# Side-chain changes in a minibinder against a FeoA-like protein

The target was the ferrous iron transporter FeoA-like domain-containing protein from Bacteriovoracaceae.

Target sequence: MSLTLADVPVGTKVEVVGYEGESLYEFKFISLGILPGDHVEIKSKSLFGGPIALKHGEWNFLALRKDYANKIIVKKLGE

Starting minibinder: EEYPVRIVVLDENGNIITFKAIYKAKKNGKKTLHLVAIDDNGKPIKIKDLSDEEKAALKIAIEVFKEDVKEEEGEDEVEFEIEIEDVQ

Here is the predicted structure of the unmutated complex.
């Protein structure tokens, strides 16, 4: 079972490994610049499946629904 | 100094709302963030046309940005002025 952005606790820095699900989601993440090898940090998570806020790079902040975060496969940095 | 900032909201339907912003850290210690909402094609969007969900996500992203700036600069107390076009 793969680890996704939605599974990672707040404050965790991760590396994007790839994507899961339909290729349409993959295309959207690529167009947003979320690519394998990129580092992101989980900054906030909503209690009810609402947006997950993350920092991508130096001045990019994204609020993704849990549905989308579940499609991004990651690994924890330092593991 | 002025820093370009990008805040992105991706809704359930796959719509991408990008907020292009300018973060200004003035010499007197005051900070401002000026945001313009832009659709997938790069055209400006009025904030009032955003859904309640998109507005809530934007608020969360702005608060995360504020917290990140405080952490990066090591400041305990920072006053931000948030300027969003056509939002009031």
């Amino acid at each position: 079972m793969s680890l996704t952005l939605a599974d990672v606790p707040v404050g965790t820095k991760v590396e994007v490994v790839g994507y899961e699900g339909e290729s349409l989601y993959e295309f959207k993440f690529i167009s947003l610049g979320i690519l394998p090898g990129d580092h992101v940090e989980i900054k906030s998570k909503s209690l009810f499946g609402g947006p997950i806020a993350l920092k991508h790079g130096e001045w990019n902040f994204l609020a993704l629904r849990k549905d989308y975060a579940n499609k991004i496969i990651v690994k924890k940095l330092g593991e | 100094e002025e820093y370009p900032v990008r805040i992105v909201v991706l809704d359930e339907n796959g719509n991408i709302i990008t907020f292009k912003a300018i973060y200004k850290a003035k010499k007197n210690g005051k900070k401002t963030l000026h945001l313009v909402a832009i659709d997938d094609n790069g055209k400006p969007i009025k904030i009032k046309d955003l859904s309640d969900e998109e507005k809530a996500a934007l608020k969360i992203a702005i608060e995360v940005f504020k917290e990140d700036v405080k952490e990066e600069e090591g400041e305990d107390e920072v006053e931000f002025e948030i300027e969003i076009e056509d939002v009031q």

All structures and binding effects here were predicted, and experiments might show something different.

## I60S and V64I

The first candidate, with I60S and V64I in the binder's helix, scored below the starting design. Ile60 had rested on target Pro51, whereas serine only grazed target Ala53. At binder position 64, isoleucine reached target Ser44 but left Phe61. Either loss of nonpolar contact could have contributed.

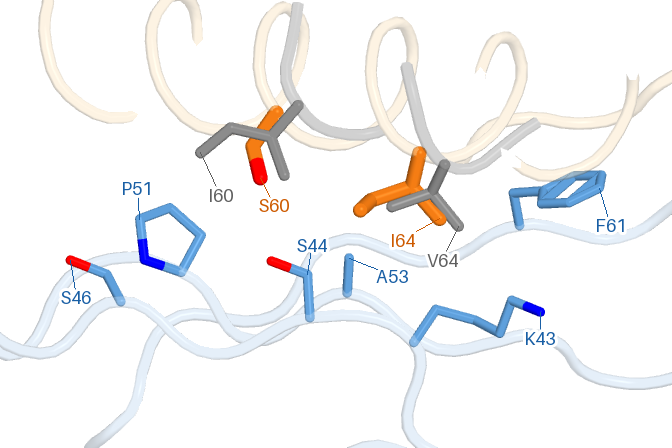
V64I and I60S, with old side chains gray, new ones orange, and target residues including Lys43, Pro51 and Phe61 blue. Only one of the repeated predictions is pictured each time, with dashes for its possible hydrogen bonds; the description keeps to bonds found in a majority of the models.

## E12Q and V64Q

E12Q with V64Q was computed to be strongly unfavorable. The binder's loop residue Glu12 had formed a salt bridge with target Arg65, and Val64 had lain against target Lys43, Ala53 and Phe61. No reliable binding arrangement emerged, so a mismatch between polar glutamine and that largely nonpolar patch was only a possible explanation.

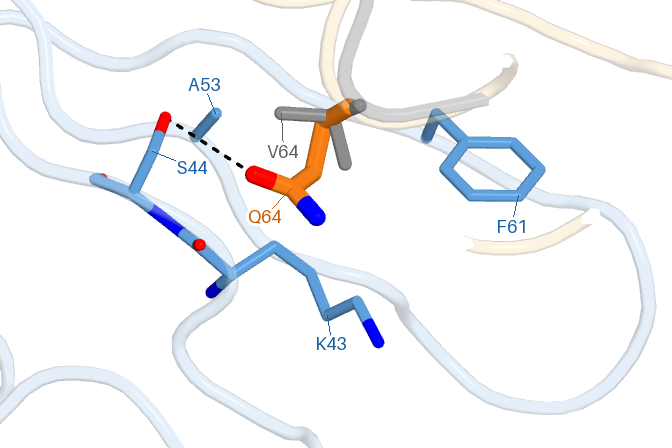
V64Q beside target Lys43, Ser44, Ala53 and Phe61.

## E12H and N13L

The loop changes E12H and N13L left the modelled interaction about the same. Histidine still touched target Arg65 but lost the salt bridge and a backbone hydrogen bond to target Tyr68, suggesting neither was essential. Binder residue 13 only brushed that tyrosine in either form.

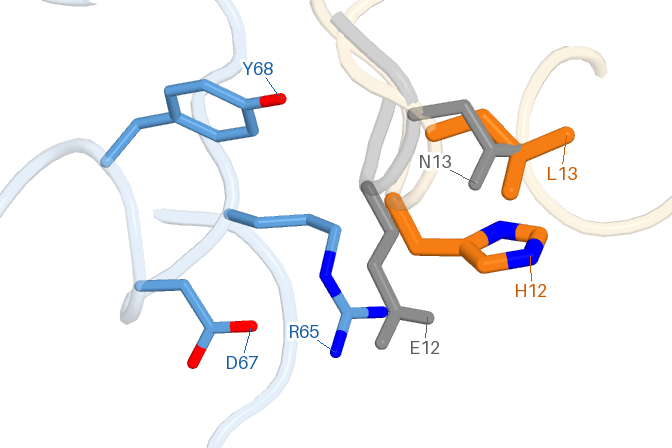
E12H and N13L near target Arg65, Asp67 and Tyr68.

## L10I and I16Y

L10I and I16Y, on the binder's first and second strands, scored about level with the start, which remained the current lead. Ile10 preserved contact with target Leu64 and Tyr68, and Tyr16 with target Leu32, consistent with some freedom in side-chain shape.

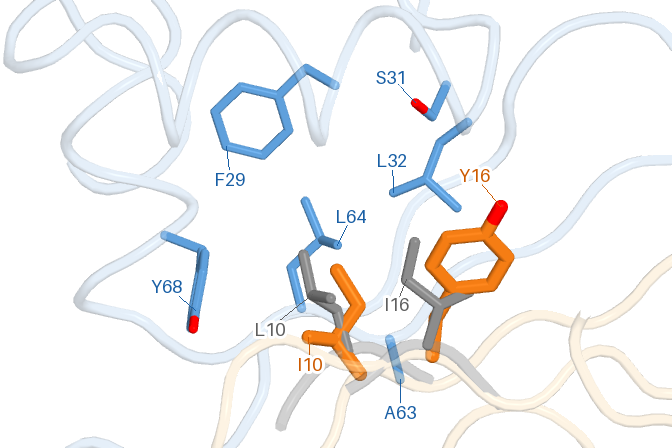
L10I and I16Y with target Leu32, Ala63, Leu64 and Tyr68.

## A57S and D68H

With the helix changes A57S and D68H, the modelled interaction got stronger, and this candidate became the current lead. Asp68 had formed salt bridges with target Lys43 and Lys55. Histidine gave these up, stayed against target Lys55 and Phe61, and added contact with Trp59 and a hydrogen bond to the Glu58 backbone. Ser57 touched target Pro51 more lightly than alanine had. A ring plausibly suited the aromatic surroundings, although neither change was tested alone.

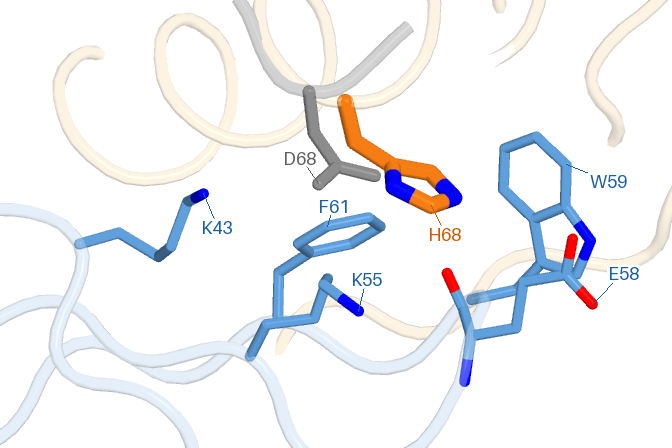
D68H among target Lys43, Lys55, Glu58, Trp59 and Phe61.

## V8E and A61E

V8E with A61E was computed to be roughly neutral. On the binder's first strand, Glu8 kept its backbone hydrogen bonds but lost valine's contact with target Leu62. On the helix, Glu61 reached further than alanine, meeting target Ala53, Phe61, Leu62 and Ala63 and hydrogen bonding to the target backbone. The cost of burying charge may have offset those gains.

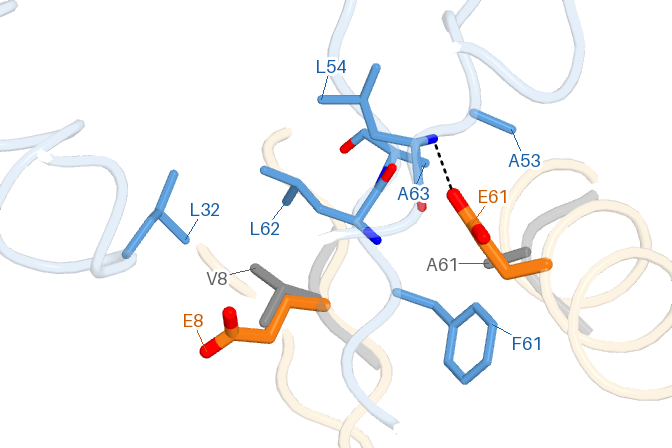
V8E and A61E with target Leu32, Ala53, Phe61, Leu62 and Ala63.

## Y3H and R6K

The first-strand changes Y3H and R6K made little difference to the calculation. His3 lay against target Trp59, as tyrosine had. Lys6 lost arginine's hydrogen bond to the target Leu32 backbone but retained main-chain pairing with target Trp59 and Phe61, which needs no particular side-chain group.

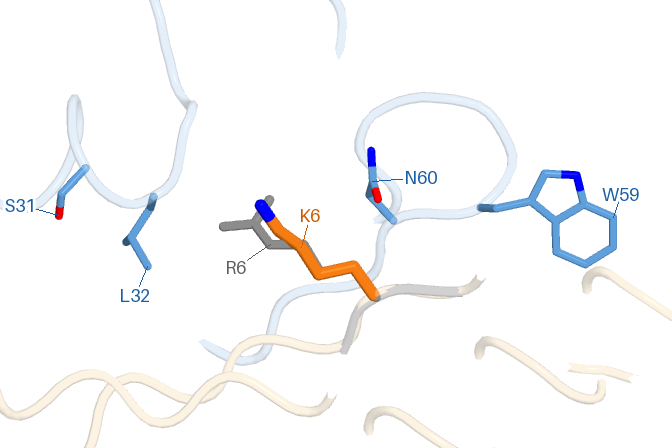
R6K near target Ser31, Leu32, Trp59 and Asn60.

## Y23T and F65N

Y23T with F65N was heavily disfavored by the calculation. Tyr23, on the binder's second strand, and Phe65, on its helix, had both contacted target Trp59, and Phe65 also met target Phe61. Replacing both rings with small polar groups may have undone this aromatic cluster, but the new complex was too uncertain to interpret.

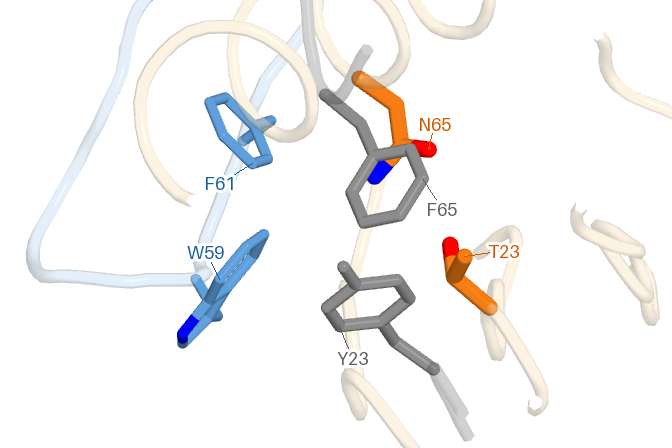
F65N and Y23T beside target Trp59 and Phe61.

## R6K and F65S

R6K with F65S scored about the same as the current lead. Lys6 again preserved backbone pairing. Ser65 still touched target Phe61, but neither it nor binder Tyr23 packed against target Trp59, which binder Glu72 now met. A ring at binder position 65 thus seemed dispensable here.

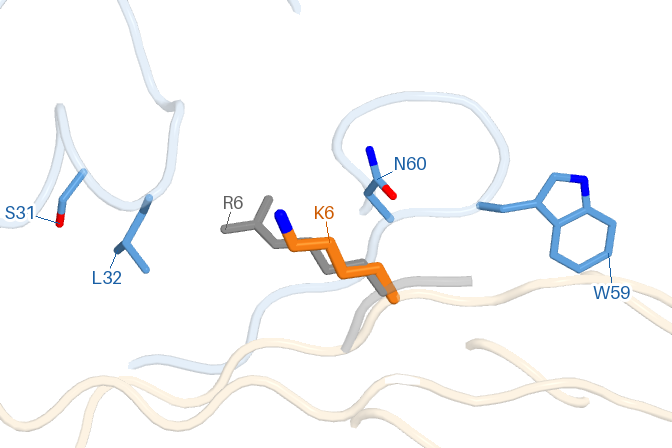
R6K with target Ser31, Leu32, Trp59 and Asn60.

## Y23W and S57G

Y23W with S57G scored far below the current lead. Trp23 made no lasting target contact, and binder Val5 and Phe65 also parted from target Trp59. Gly57, like serine, only skimmed target Pro51 and Ala63. The bulkier ring may have disturbed its neighbors, or glycine may have loosened the helix.

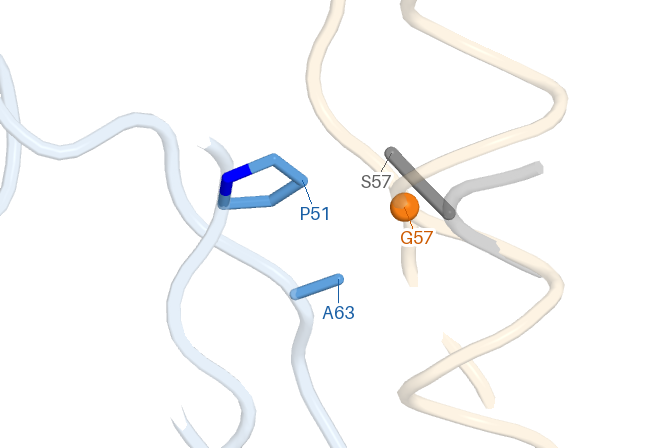
S57G near target Pro51 and Ala63.

## L10E and Y23Q

L10E with Y23Q left predicted binding essentially unchanged. Glu10 lost backbone pairing with target Ala63 but gained a salt bridge to target Lys28 and a hydrogen bond to the Arg65 backbone. Gln23 lost tyrosine's contact with target Trp59, where binder Pro4 took over from Val5. Gains and losses may have balanced.

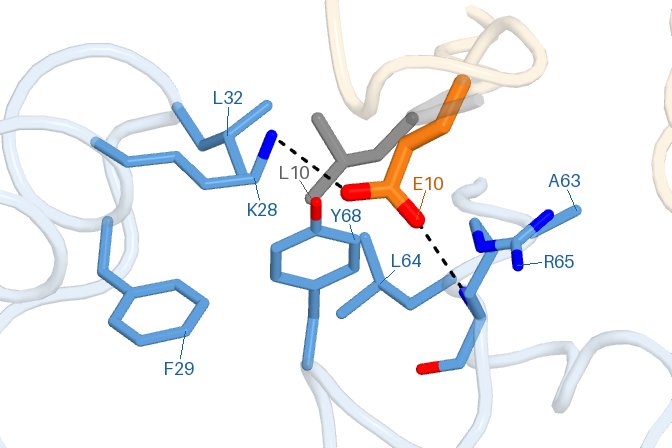
L10E among target Lys28, Ala63, Leu64, Arg65 and Tyr68.

## Y3Q and A61L

Y3Q with A61L was favored by the calculation, and both joined A57S and D68H in the current lead. Binder Ala61 had scarcely reached the target, whereas leucine settled against target Ala53, Phe61, Leu62 and Ala63, covering the same patch as glutamate had, without a charge. Gln3 stayed against target Trp59 and added a hydrogen bond to it. Either change could have supplied the gain.

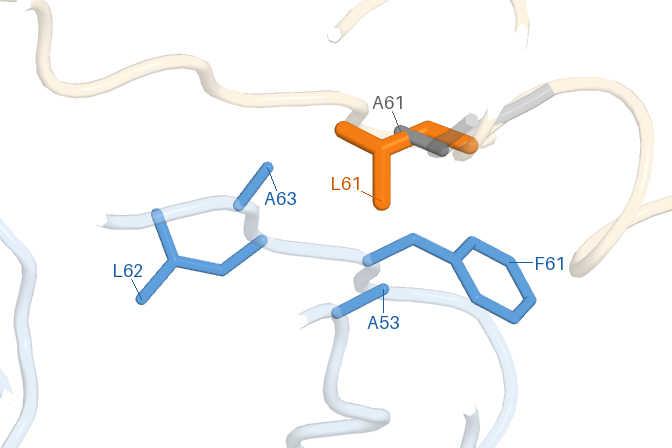
A61L with target Ala53, Phe61, Leu62 and Ala63.

## Y23R and E77N

With Y23R and E77N, the modelled interaction got weaker. Arg23 only grazed target Trp59, and binder Val5 lost contact with that ring. The binder's loop residue 77 had no persistent target contact in either form, making Y23R the likelier, though unproven, cause.

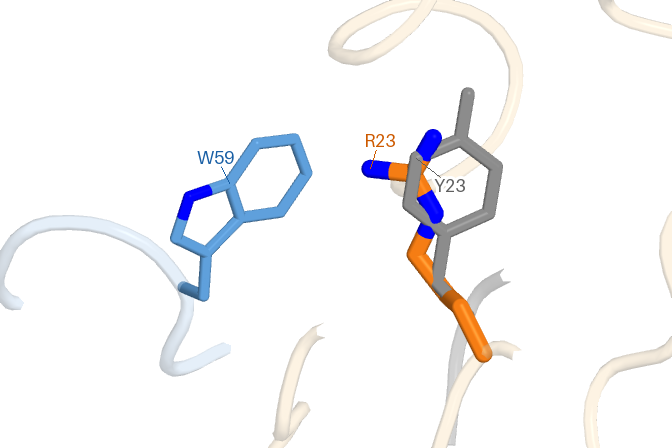
Y23R beside target Trp59.

## N28G and F65V

N28G with F65V was neither favored nor disfavored. The binder's loop position 28 had no stable target contact before or after. Val65 kept contact with target Phe61 but not Trp59, echoing the tolerance of serine there.

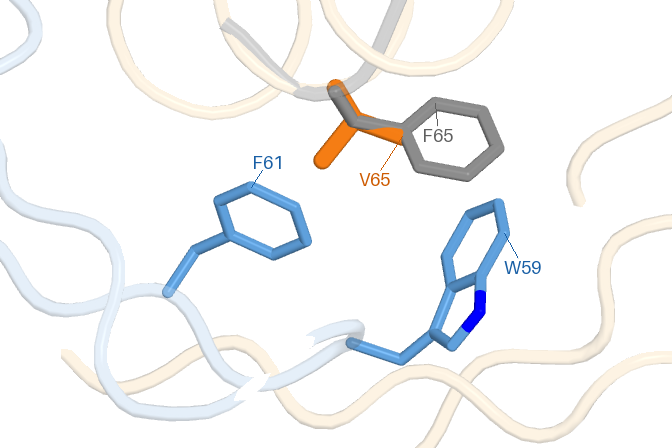
F65V beside target Trp59 and Phe61.

## V8T and Y23R

V8T with Y23R was computed to be unfavorable. Threonine, similar to valine in shape, preserved backbone pairing and contact with target Leu62. Binder Arg23 and Val5 again failed to pack against target Trp59, which added to the suspicion on arginine.

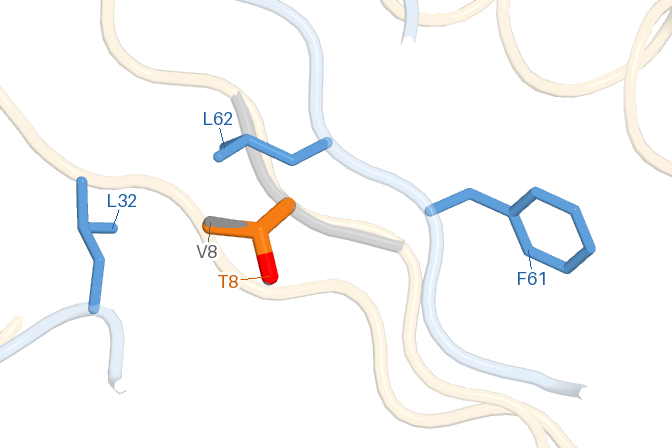
V8T near target Leu32, Phe61 and Leu62.

## P4N and I16G

The strand changes P4N and I16G scored below the current lead. Binder residue 4 only brushed target Trp59 either way. Ile16 had covered target Lys28 and Leu32, whereas glycine hardly reached Leu32. Hydrogen bonds from binder Gln3 to target Trp59 and from binder Gly14 to target Lys28 also disappeared. Removing the hydrophobic side chain probably contributed.

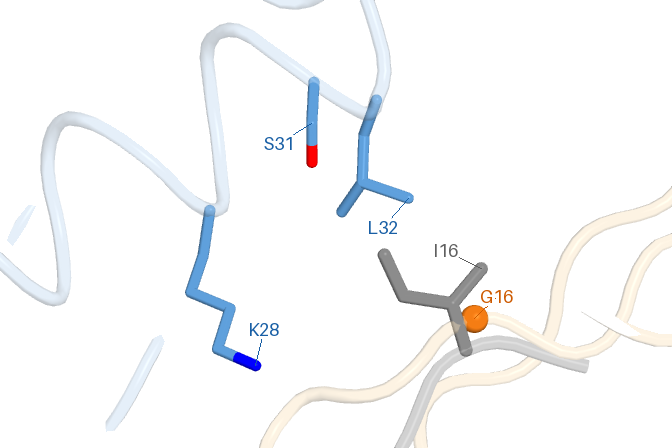
I16G near target Lys28, Ser31 and Leu32.

## The design with Y3Q, A57S, A61L and D68H

The best candidate carried Y3Q, A57S, A61L and D68H. It scored far above the start, and its interface was predicted with confidence.

Final sequence: EEQPVRIVVLDENGNIITFKAIYKAKKNGKKTLHLVAIDDNGKPIKIKDLSDEEKASLKILIEVFKEHVKEEEGEDEVEFEIEIEDVQ

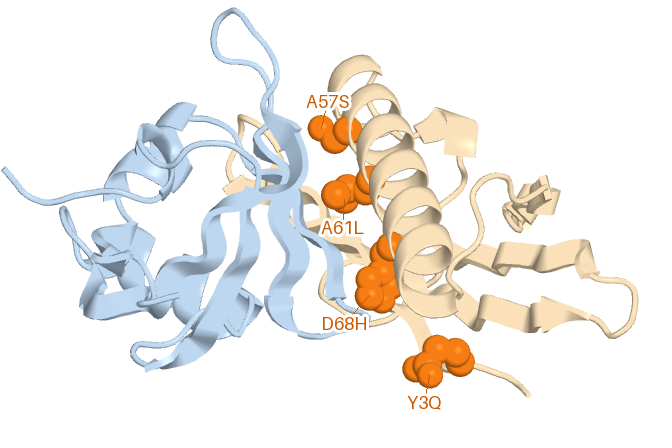
The whole final complex, with the target pale blue, the binder pale orange and side chains differing from the start as orange spheres.

## What the predictions favored

The predictions favored a binder strand pairing through positions 6, 8 and 10 with the backbone of target Trp59, Phe61 and Ala63. Side chains at these binder positions had some latitude, while position 16 appeared to need bulk against target Leu32.

On the binder's helix, the preferred set was nonpolar Leu61 and Val64 with the His68 ring, all against target Phe61. Binder Gln3, Val5, Tyr23 and His68 surrounded target Trp59, combining packing with hydrogen bonding. Because changes came in pairs, these individual roles remained inferences.

The calculations argued against candidates with arginine or tryptophan at binder position 23, small polar residues at both 23 and 65, glycine at 16 or 57, serine at 60, or isoleucine or glutamine at 64. The starting salt bridges from binder positions 12 and 68 appeared replaceable.